# Reading a predicted interface: the bacterial sensory transduction regulator from Hathewaya

Target, the bacterial sensory transduction regulator: MKKVDIFESFIVEKEIEDAFEKAVQDDVHYYKSVFQNQFGNFEYCVIIYPTPVVEVITKVIDLTGHKAISKALETINEFNMRSKGIKYYIDKRNNVSVTYEFVGSDEEFDPDKVLGTALAYFKAMEKDMAELMIILEKEKSKVTN

Starting binder, the first working design: RRRRRLSKDQVTVSIALRDGDGNELTLLVFTIKKSRAFRRTREFVRDMIRYFREFAGADDDDVFFAVFLDEDGNVLDELTVDFDDDDD

Modelled complex:
Amino acid sequence: MKKVDIFESFIVEKEIEDAFEKAVQDDVHYYKSVFQNQFGNFEYCVIIYPTPVVEVITKVIDLTGHKAISKALETINEFNMRSKGIKYYIDKRNNVSVTYEFVGSDEEFDPDKVLGTALAYFKAMEKDMAELMIILEKEKSKVTN
Amino acid sequence: RRRRRLSKDQVTVSIALRDGDGNELTLLVFTIKKSRAFRRTREFVRDMIRYFREFAGADDDDVFFAVFLDEDGNVLDELTVDFDDDDD
């Protein structure tokens, strides 16, 4: 049974399929939904590749128009040095993004565990988000003197 | 483009945390089809709460709960997960 079939069966069996918007492109399957933390509502996506990889990704801060890209890069590098299991990066549209990855066979894929672990990481990252927002606000204040 | 609206056939599921000071934080909100018992969705919710607790480093004072709401906001069902020593 392929990971896509396992994930589809999981969301149907748990009766949560209405929580997801589905898309497919080039044999890559996307399942979009929403999580919430103290900073608001965030879209996240479960991405099932034709390779052994499953990603769960969210975009947490839009840096468009900020002069603080270099400082944000420094800050997320520090986050990546101390974090385990997630990766921060700035995407091509200047969003700070966070990803959790599962790498394994179809037989190893447990969608309940992968999704639950990813969402728990996204909740725990509130401390990093707060820290980054403080740094971005300080950089904004330097420009507005 | 579709504007999302709750219908009479839809239920909002909200998973939340109440800390020892009484502050509430919503962790996950999603929509499902109405059911009499929500048995399967309750299993998923319980699993999600377990992962939130184990991985996010929940305090012993934290209470995780979920509510199932109809389109008018009436509580159709609820769930609280007990994190006693048996789950070690």
């Amino acid at each position: 049974m392929k990971k896509v079939d396992i994930f589809e069966s999981f969301i149907v069996e748990k009766e949560i399929e209405d929580a997801f918007e589905k898309a497919v492109q080039d044999d890559v399957h996307y399942y979009k939904s929403v999580f919430q933390n103290q900073f608001g509502n965030f879209e996240y996506c479960v991405i099932i590749y034709p390779t052994p990889v499953v990603e769960v990704i969210t975009k947490v801060i839009d840096l468009t128009g900020h002069k603080a890209i270099s400082k944000a890069l420094e800050t997320i590098n520090e986050f990546n040095m101390r974090s385990k299991g997630i990766k921060y990066y700035i995407d091509k549209r200047n969003n700070v993004s966070v990803t959790y990855e599962f790498v394994g066979s179809d037989e190893e894929f447990d969608p309940d565990k992968v999704l639950g672990t990813a969402l728990a990481y996204f909740k725990a990252m509130e401390k990093d988000m707060a820290e980054l927002m403080i740094i971005l606000e300080k950089e904004k204040s330097k420009v507005t003197n | 483009r579709r504007r999302r609206r709750l219908s009479k056939d839809q239920v909002t599921v909200s998973i939340a945390l109440r800390d020892g000071d009484g502050n509430e934080l919503t962790l996950l909100v999603f929509t499902i089809k109405k059911s009499r018992a929500f048995r399967r969705t309750r299993e998923f919710v319980r699993d999600m709460i377990r992962y939130f607790r184990e991985f996010a480093g929940a305090d012993d004072d934290d209470v995780f709960f979920a509510v199932f709401l109809d389109e008018d906001g009436n509580v159709l069902d609820e769930l609280t997960v007990d994190f006693d020593d048996d789950d070690d």

Every structure and every outcome below is computed by a prediction model; none has been measured in a laboratory.

## Val28 with Asp43

Explain whether the variant with valine in place of Leu28 and aspartate in place of Glu43 gains or loses affinity for the target compared with the working design.

Prediction: it loses affinity. In the working design, Leu28 on the binder's second strand lies against the target's Phe35 and Leu119, while Glu43 on the helix forms a salt bridge with the target's Lys14. The model cannot place the variant reliably, so its new contacts are unknown. Both replacements keep the chemical character but are shorter, which may leave each reaching less well; the two effects cannot be separated. The working design stays unchanged.

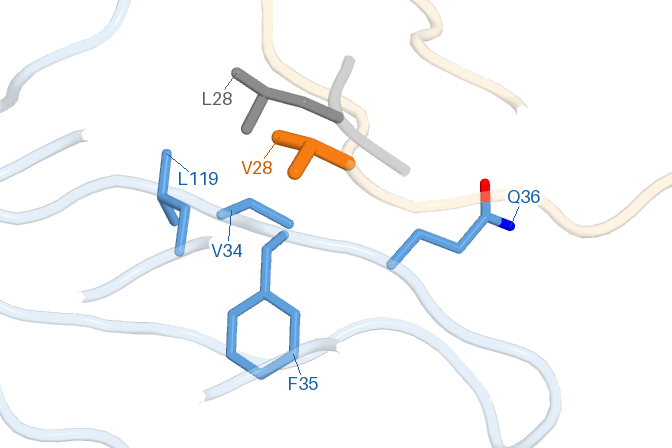
Close-up of valine (orange) in place of Leu28 (gray), with the target's Val34, Phe35, Gln36 and Leu119 in blue. Throughout, dashed lines are the polar contacts of just the one model drawn; the discussion ignores those that don't recur across predictions.

## Thr27, Ala33, Asn48 and Val55

Is this set of changes neutral as far as binding goes: threonine in place of Leu27, alanine in place of Lys33, asparagine in place of Met48 and valine in place of Phe55?

Prediction: no, it is detrimental. On the strand, Leu27 packs against the target's Lys123 and Lys33 against its Asp18. On the helix, Met48 touches the target's Asp112 and Gly116, and Phe55 covers Thr117, Ala120 and Tyr121. No dependable pose exists for the variant. A likely reason is that the set gives up nonpolar surface and a positive charge near Asp18, though no single change can be blamed. The working design is kept.

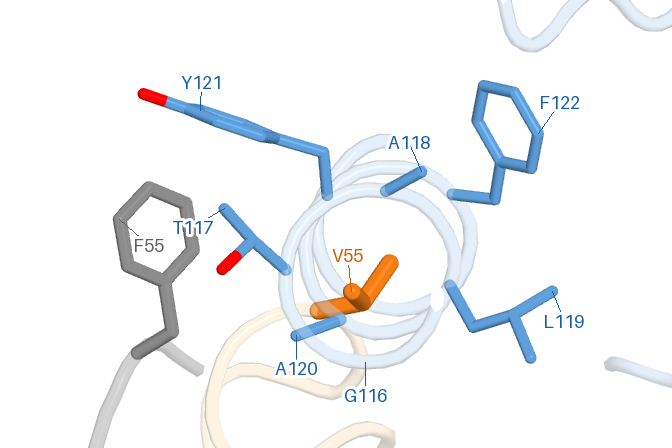
Close-up of valine in place of Phe55, laid onto the earlier design's pose, with target residues Thr117, Leu119, Ala120 and Tyr121 among those drawn.

## Lys1 with Tyr55

Could lysine in place of Arg1 and tyrosine in place of Phe55 give the binder a tighter hold on the target?

Prediction: yes, a much tighter hold. Residue 1 lies in a loop with no steady target contact before or after. On the helix, Phe55 packs on the target's Thr117, Ala120 and Tyr121; Tyr55 still packs on Thr117 and Tyr121. The backbone of the binder's Val29 also gains a hydrogen bond to the target's Gln36. Tyrosine keeps the aromatic ring and adds a hydroxyl, which may suit the partly polar neighbors, but these contacts do not fully explain so large a gain. Both changes are carried forward.

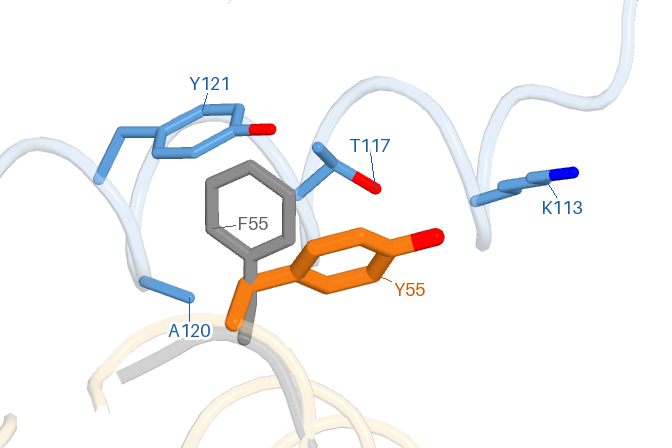
Close-up of tyrosine in place of Phe55, with the target's Lys113, Thr117, Ala120 and Tyr121.

## His51

Does histidine in place of Tyr51 reduce the binder's affinity for the target?

Prediction: yes, it reduces it greatly. This is a single change, so the result belongs to position 51. Tyr51, on the helix, packs on the target's Asp112, Lys113 and Gly116, and His51 touches the same three. What disappears is the hydrogen bond from Val29's backbone to the target's Gln36, some distance away. Histidine's smaller, more polar ring probably fills this site less well, although the contact list alone does not account for the size of the loss. Tyr51 remains in the working design.

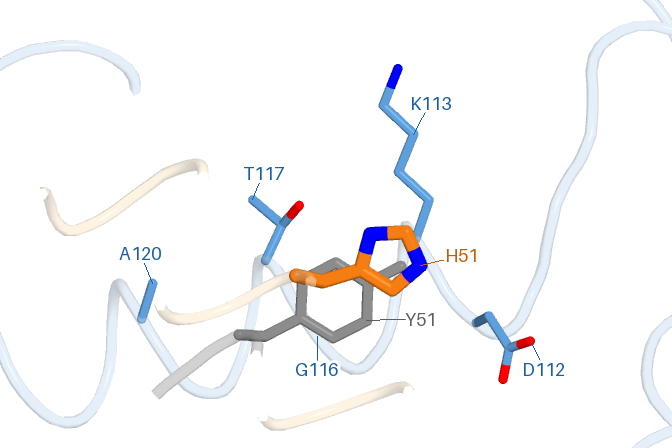
Close-up of histidine in place of Tyr51, with the target's Asp112, Lys113, Gly116, Thr117 and Ala120.

## Thr28 with Gln32

State how threonine in place of Leu28, together with glutamine in place of Ile32, alters the interaction between the binder and the target.

Prediction: the interaction is strongly diminished. Both positions lie on the second strand. Leu28 packs on the target's Phe35 and Leu119, and Ile32 on its Ile16. The variant's own contacts cannot be read, because its modelled pose is not trustworthy. Polar side chains are a poor match for these nonpolar neighbors, which plausibly explains the loss, without showing which change costs more. The working design is unchanged.

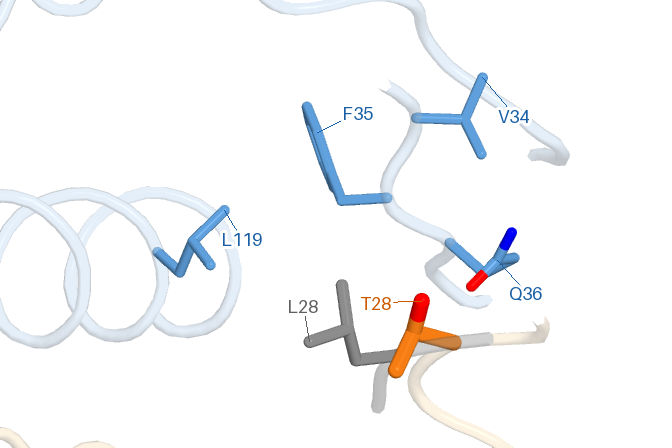
Close-up of threonine in place of Leu28, laid onto the earlier design's pose, with the target's Val34, Phe35, Gln36 and Leu119.

## Tyr30, Glu33, Phe40 and His44

You are asked to check a variant with tyrosine in place of Phe30, glutamate in place of Lys33, phenylalanine in place of Arg40 and histidine in place of Phe44. Is it a better binder than the working design?

Prediction: no, it is a much poorer binder. On the strand, Phe30 rests against the target's Ile16 and Ala19, and Lys33 against Asp18. On the helix, Arg40 lies along Glu13, Lys14 and Glu15, and Phe44 packs on Phe10, Lys14, Ile16 and Leu115. The variant yields no pose worth interpreting. One probable contributor is Glu33, which brings a negative charge toward the target's negative Asp18; the other three changes may matter as well. None is retained.

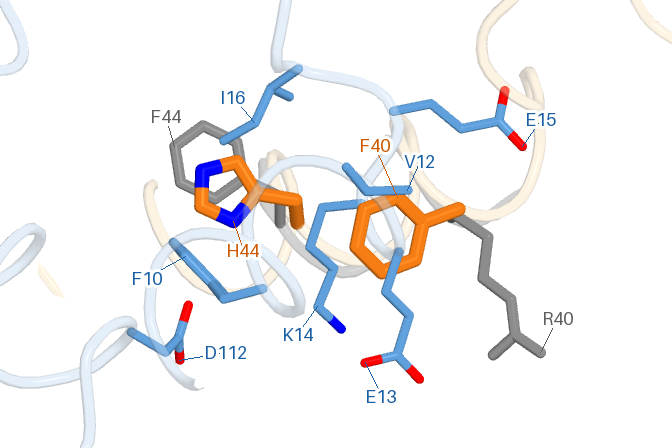
Close-up of histidine in place of Phe44 and phenylalanine in place of Arg40, laid onto the earlier design's pose, with target residues Phe10, Glu13, Lys14, Glu15 and Ile16 among those drawn.

## Trp44 with Tyr52

Explain whether the variant with tryptophan in place of Phe44 and tyrosine in place of Phe52 gains or loses affinity compared with the working design.

Prediction: it loses a great deal of affinity. Both residues are on the helix. Phe44 meets the target's Phe10, Lys14, Ile16 and Leu115; Phe52 meets Leu119, Ala120 and Lys123. How the new rings would sit is uncertain. Both replacements stay aromatic, so aromaticity alone is evidently not enough; tryptophan's extra bulk or tyrosine's added hydroxyl may fit badly. Both phenylalanines stay.

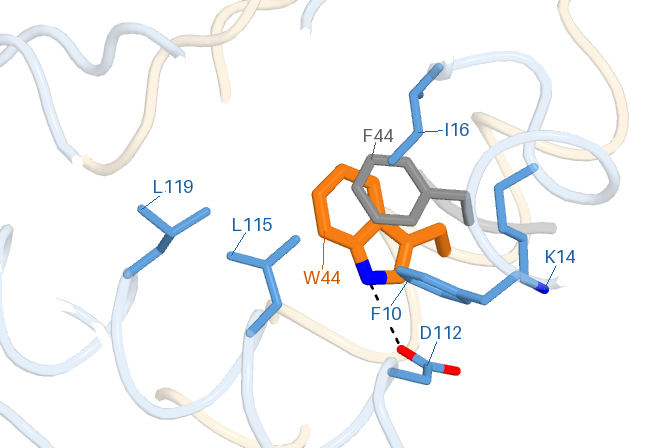
Close-up of tryptophan in place of Phe44, with the target's Phe10, Lys14, Ile16, Asp112, Leu115 and Leu119.

## Phe28, Gly47, Phe51 and Ile56

Is it a neutral change to put phenylalanine in place of Leu28, glycine in place of Asp47, phenylalanine in place of Tyr51 and isoleucine in place of Ala56?

Prediction: no, it is highly detrimental. Leu28, on the strand, packs on the target's Phe35 and Leu119. The others are on the helix: Asp47 sits beside the like-charged Asp112, Tyr51 packs on Asp112, Lys113 and Gly116, and Ala56 touches Lys123. The variant's arrangement is unresolved. The added bulk at 28 and 56 may be hard to accommodate, but the cause could equally lie at 47 or 51. The working design stands.

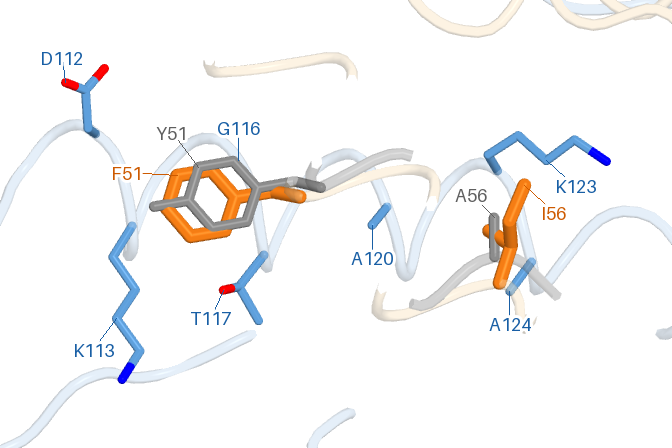
Close-up of phenylalanine in place of Tyr51 and isoleucine in place of Ala56, with target residues Asp112, Lys113, Gly116, Ala120 and Lys123 among those drawn.

## His27, Trp32, Tyr43 and Thr55

Could histidine in place of Leu27, tryptophan in place of Ile32, tyrosine in place of Glu43 and threonine in place of Tyr55 give the binder a tighter hold?

Prediction: no, a much looser hold. Leu27 and Ile32, on the strand, pack on the target's Lys123 and Ile16. On the helix, Glu43 is paired with Lys14, and Tyr55 packs on Thr117 and Tyr121. No new contact can be assigned with confidence. Tyr43 lacks the negative charge that answers Lys14, and Thr55 lacks an aromatic ring; either loss could contribute. All four original residues remain.

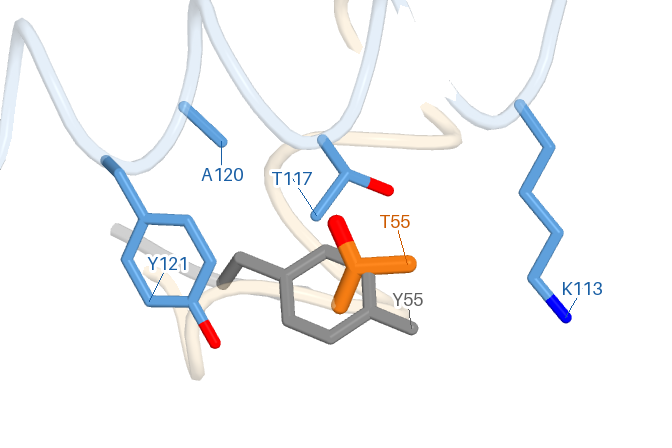
Close-up of threonine in place of Tyr55, with the target's Lys113, Thr117, Ala120 and Tyr121.

## Asp33 with Met44

Does the combination of aspartate in place of Lys33 and methionine in place of Phe44 reduce the binder's affinity for the target?

Prediction: yes, it reduces it sharply. Lys33, on the strand, lies against the target's Asp18, and Phe44, on the helix, against Phe10, Lys14, Ile16 and Leu115. The model offers no reliable view of the replacements. Asp33 would set like charge near Asp18, and Met44 is nonpolar but not aromatic; the shares of blame stay unknown. The working design does not change.

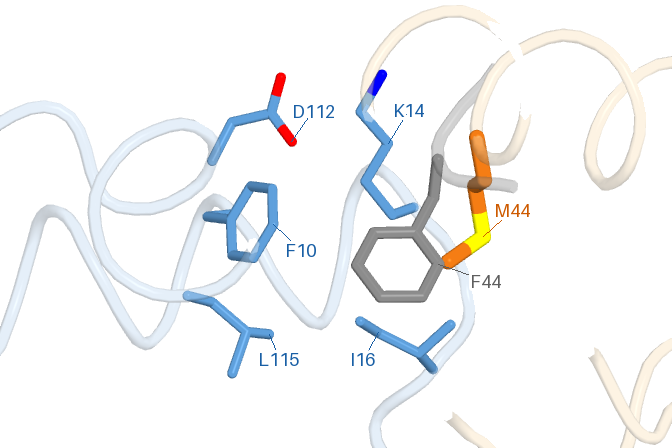
Close-up of methionine in place of Phe44, with the target's Phe10, Lys14, Ile16, Asp112 and Leu115.

## Leu3, Ser25, Val32 and Gly40

State how leucine in place of Arg3, serine in place of Leu25, valine in place of Ile32 and glycine in place of Arg40 alter the interaction between the binder and the target.

Prediction: the interaction is enhanced. Loop residue 3 has no steady contact either way. On the strand, Ser25 makes only slight contact with the target's Lys123, where Leu25 packed, while Val32 still packs on Ile16. On the helix, Arg40's contacts with Glu13, Lys14 and Glu15 give way to a hydrogen bond from Gly40's backbone to Glu15. Thr41 gains a hydrogen bond to Glu15's backbone, and Asp47 a salt bridge with Lys14; Val29's bond to Gln36 is lost. The new polar contacts near the helix start may outweigh the losses, but no one change earns the credit. All four are carried forward.

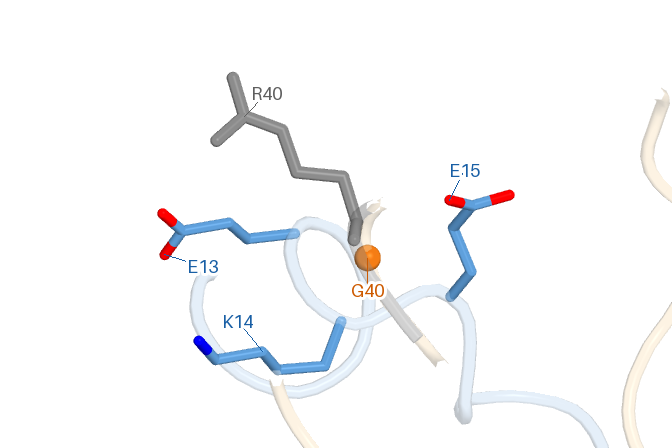
Close-up of glycine in place of Arg40, with the target's Glu13, Lys14 and Glu15.

## Tyr28, Tyr29, Gln52 and Leu56

You are asked about tyrosine in place of both Leu28 and Val29, glutamine in place of Phe52 and leucine in place of Ala56. Is this variant a better binder than the working design?

Prediction: no, it is a far poorer binder. On the strand, Tyr28 keeps the target's Leu119 but loses Phe35, while Tyr29 packs on Gln36 more firmly than Val29 did. On the helix, Gln52 keeps only Ala120 of Phe52's three partners, and residue 56 still just grazes Ala120 and Ala124. Thr26 loses Gln36, and Phe30 and Thr31 lose Ala19, including Thr31's backbone hydrogen bond. Polar Gln52 is probably a weak substitute beside Leu119, but the damage is shared among several positions. Nothing is carried forward.

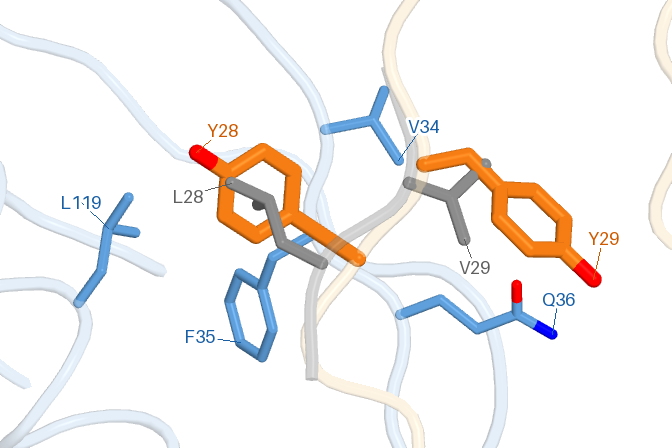
Close-up of tyrosine in place of Leu28 and Val29, with the target's Val34, Phe35, Gln36 and Leu119.

## Asn37

Explain whether the variant with asparagine in place of Ala37 gains or loses affinity compared with the working design.

Prediction: it gains affinity. Residue 37 is in a loop and has no steady target contact with either side chain. The differences appear elsewhere: Gln10 hydrogen-bonds to the target's Asp18, Lys33 forms a salt bridge with that same Asp18, and Val29's backbone again bonds to Gln36, while Thr26 no longer packs on Gln36. Asparagine may act indirectly, through the binder's own shape, but the contacts do not show how. Asn37 joins the working design.

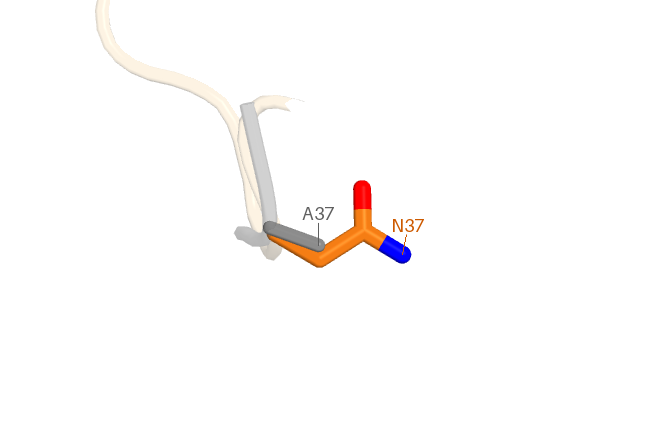
Close-up of asparagine in place of Ala37, with no target residue close enough to be drawn.

## Asn4, Arg43, Pro47 and His51

Is this set neutral for binding: asparagine in place of Arg4, arginine in place of Glu43, proline in place of Asp47 and histidine in place of Tyr51?

Prediction: no, it is severely detrimental. Arg4, in a loop, packs on the target's Glu21. On the helix, Glu43 and Asp47 both form salt bridges with Lys14, though each also lies near a like charge, Glu13 and Asp112 respectively. Tyr51 packs on Asp112, Lys113 and Gly116. The variant's pose is too uncertain to compare. Removing both negative partners of Lys14 is a likely cost, and His51 already fared badly alone. The working design is retained.

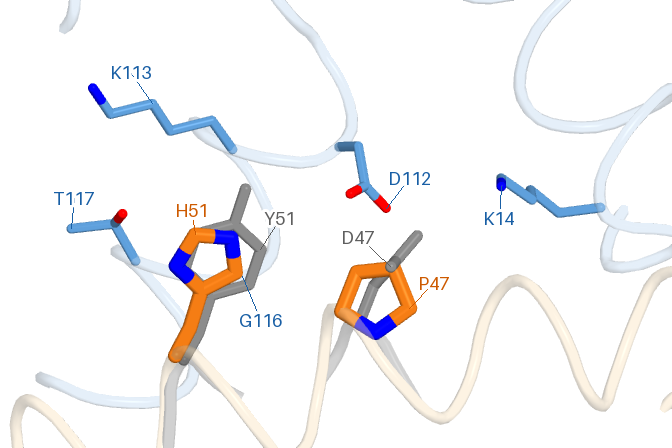
Close-up of histidine in place of Tyr51 and proline in place of Asp47, laid onto the earlier design's pose, with the target's Lys14, Asp112, Lys113, Gly116 and Thr117.

## Arg40, Lys42, Ile45 and His51

Could arginine in place of Gly40, lysine in place of Arg42, isoleucine in place of Val45 and histidine in place of Tyr51 tighten the binder's hold?

Prediction: no, the hold is looser. All four positions are on the helix. Arg40 forms a salt bridge with the target's Glu13 and packs on Lys14 and Glu15, replacing Gly40's backbone bond to Glu15. Residues 42 and 45 have no steady contact, and His51 loses Gly116. Ser25, Thr26 and Leu27 gain contacts with Lys123, Gln36 and Leu119 in turn, but Val29's bond to Gln36 and Ser35's to Glu15 vanish. The smaller, more polar His51 is a plausible cause, given its result alone. Gly40 and Tyr51 stay, as do Arg42 and Val45.

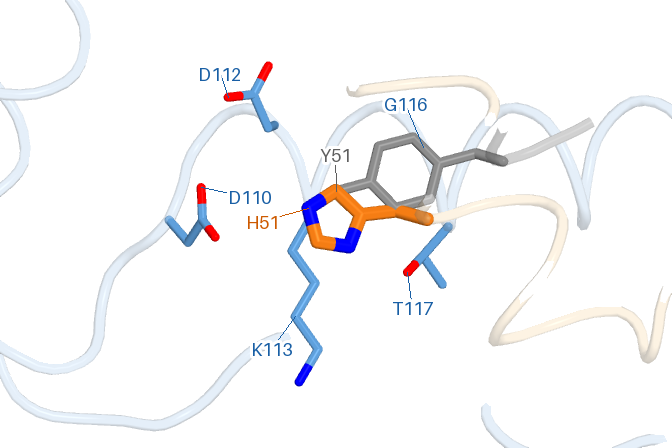
Close-up of histidine in place of Tyr51, with the target's Asp110, Asp112, Lys113, Gly116 and Thr117.

## Glu27, Phe28, Ser29 and Val48

Does the set of glutamate in place of Leu27, phenylalanine in place of Leu28, serine in place of Val29 and valine in place of Met48 reduce the binder's affinity?

Prediction: yes, it reduces it drastically. On the strand, Glu27 only brushes the target, including Lys123 and Glu126. Phe28 keeps Phe35 and Leu119 and adds Phe122 and Lys123; Ser29 hydrogen-bonds to Gln36. On the helix, Val48 trades Gly116 for Leu119. Phe44 and Tyr51 gain contacts too, yet Gln10 loses Asp18, and Phe30 and Thr31 lose Ala19. Extra local contacts evidently do not guarantee a better prediction; the lost strand contacts may matter more. The working design is unchanged.

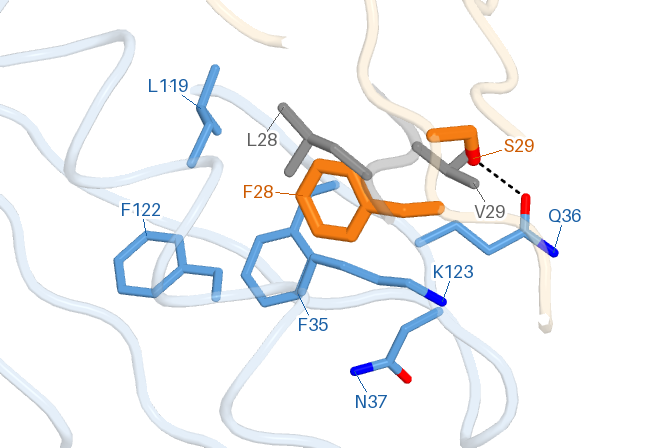
Close-up of phenylalanine in place of Leu28 and serine in place of Val29, with the old binder laid onto the new pose and target residues Phe35, Gln36, Leu119, Phe122 and Lys123 among those drawn.

## The final design

The best design carries Lys1, Leu3, Ser25, Val32, Asn37, Gly40 and Tyr55, and is predicted to bind far better than the starting one.

Final binder: KRLRRLSKDQVTVSIALRDGDGNESTLLVFTVKKSRNFRGTREFVRDMIRYFREYAGADDDDVFFAVFLDEDGNVLDELTVDFDDDDD

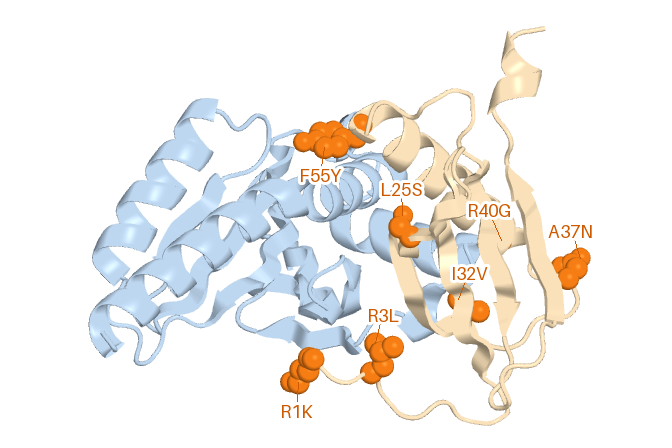
The whole final complex, with the target in pale blue, the binder in pale orange, and the side chains that differ from the start as orange spheres.

## What this target wants from a binder

The predictions favor a strand and a helix that work together. On the strand, they favor leucine at 27 and 28, facing Lys123 and the Phe35 and Leu119 pair, and a modest nonpolar residue at 32, beside Ile16: isoleucine and valine both serve. Lysine suits 33, opposite Asp18; alanine and both acidic residues appear only in losing sets.

On the helix, they favor phenylalanine at 44 and 52, against largely nonpolar surface, and acidic residues at 43 and 47, near Lys14. Tyrosine at 51 has the clearest support, since histidine fails there even alone. Tyrosine at 55 belongs to a much improved pair, while valine and threonine there appear only in losing sets. Position 40 does not need arginine: glycine is part of an improved set.

The predictions advise against polar residues at 28, acidic ones at 33, and changes that cost the strand its contacts with Ala19. Most of these lessons rest on changes made together, so they are leads rather than proof. Asn37 is a reminder that a residue away from the target can matter for reasons the contacts do not reveal.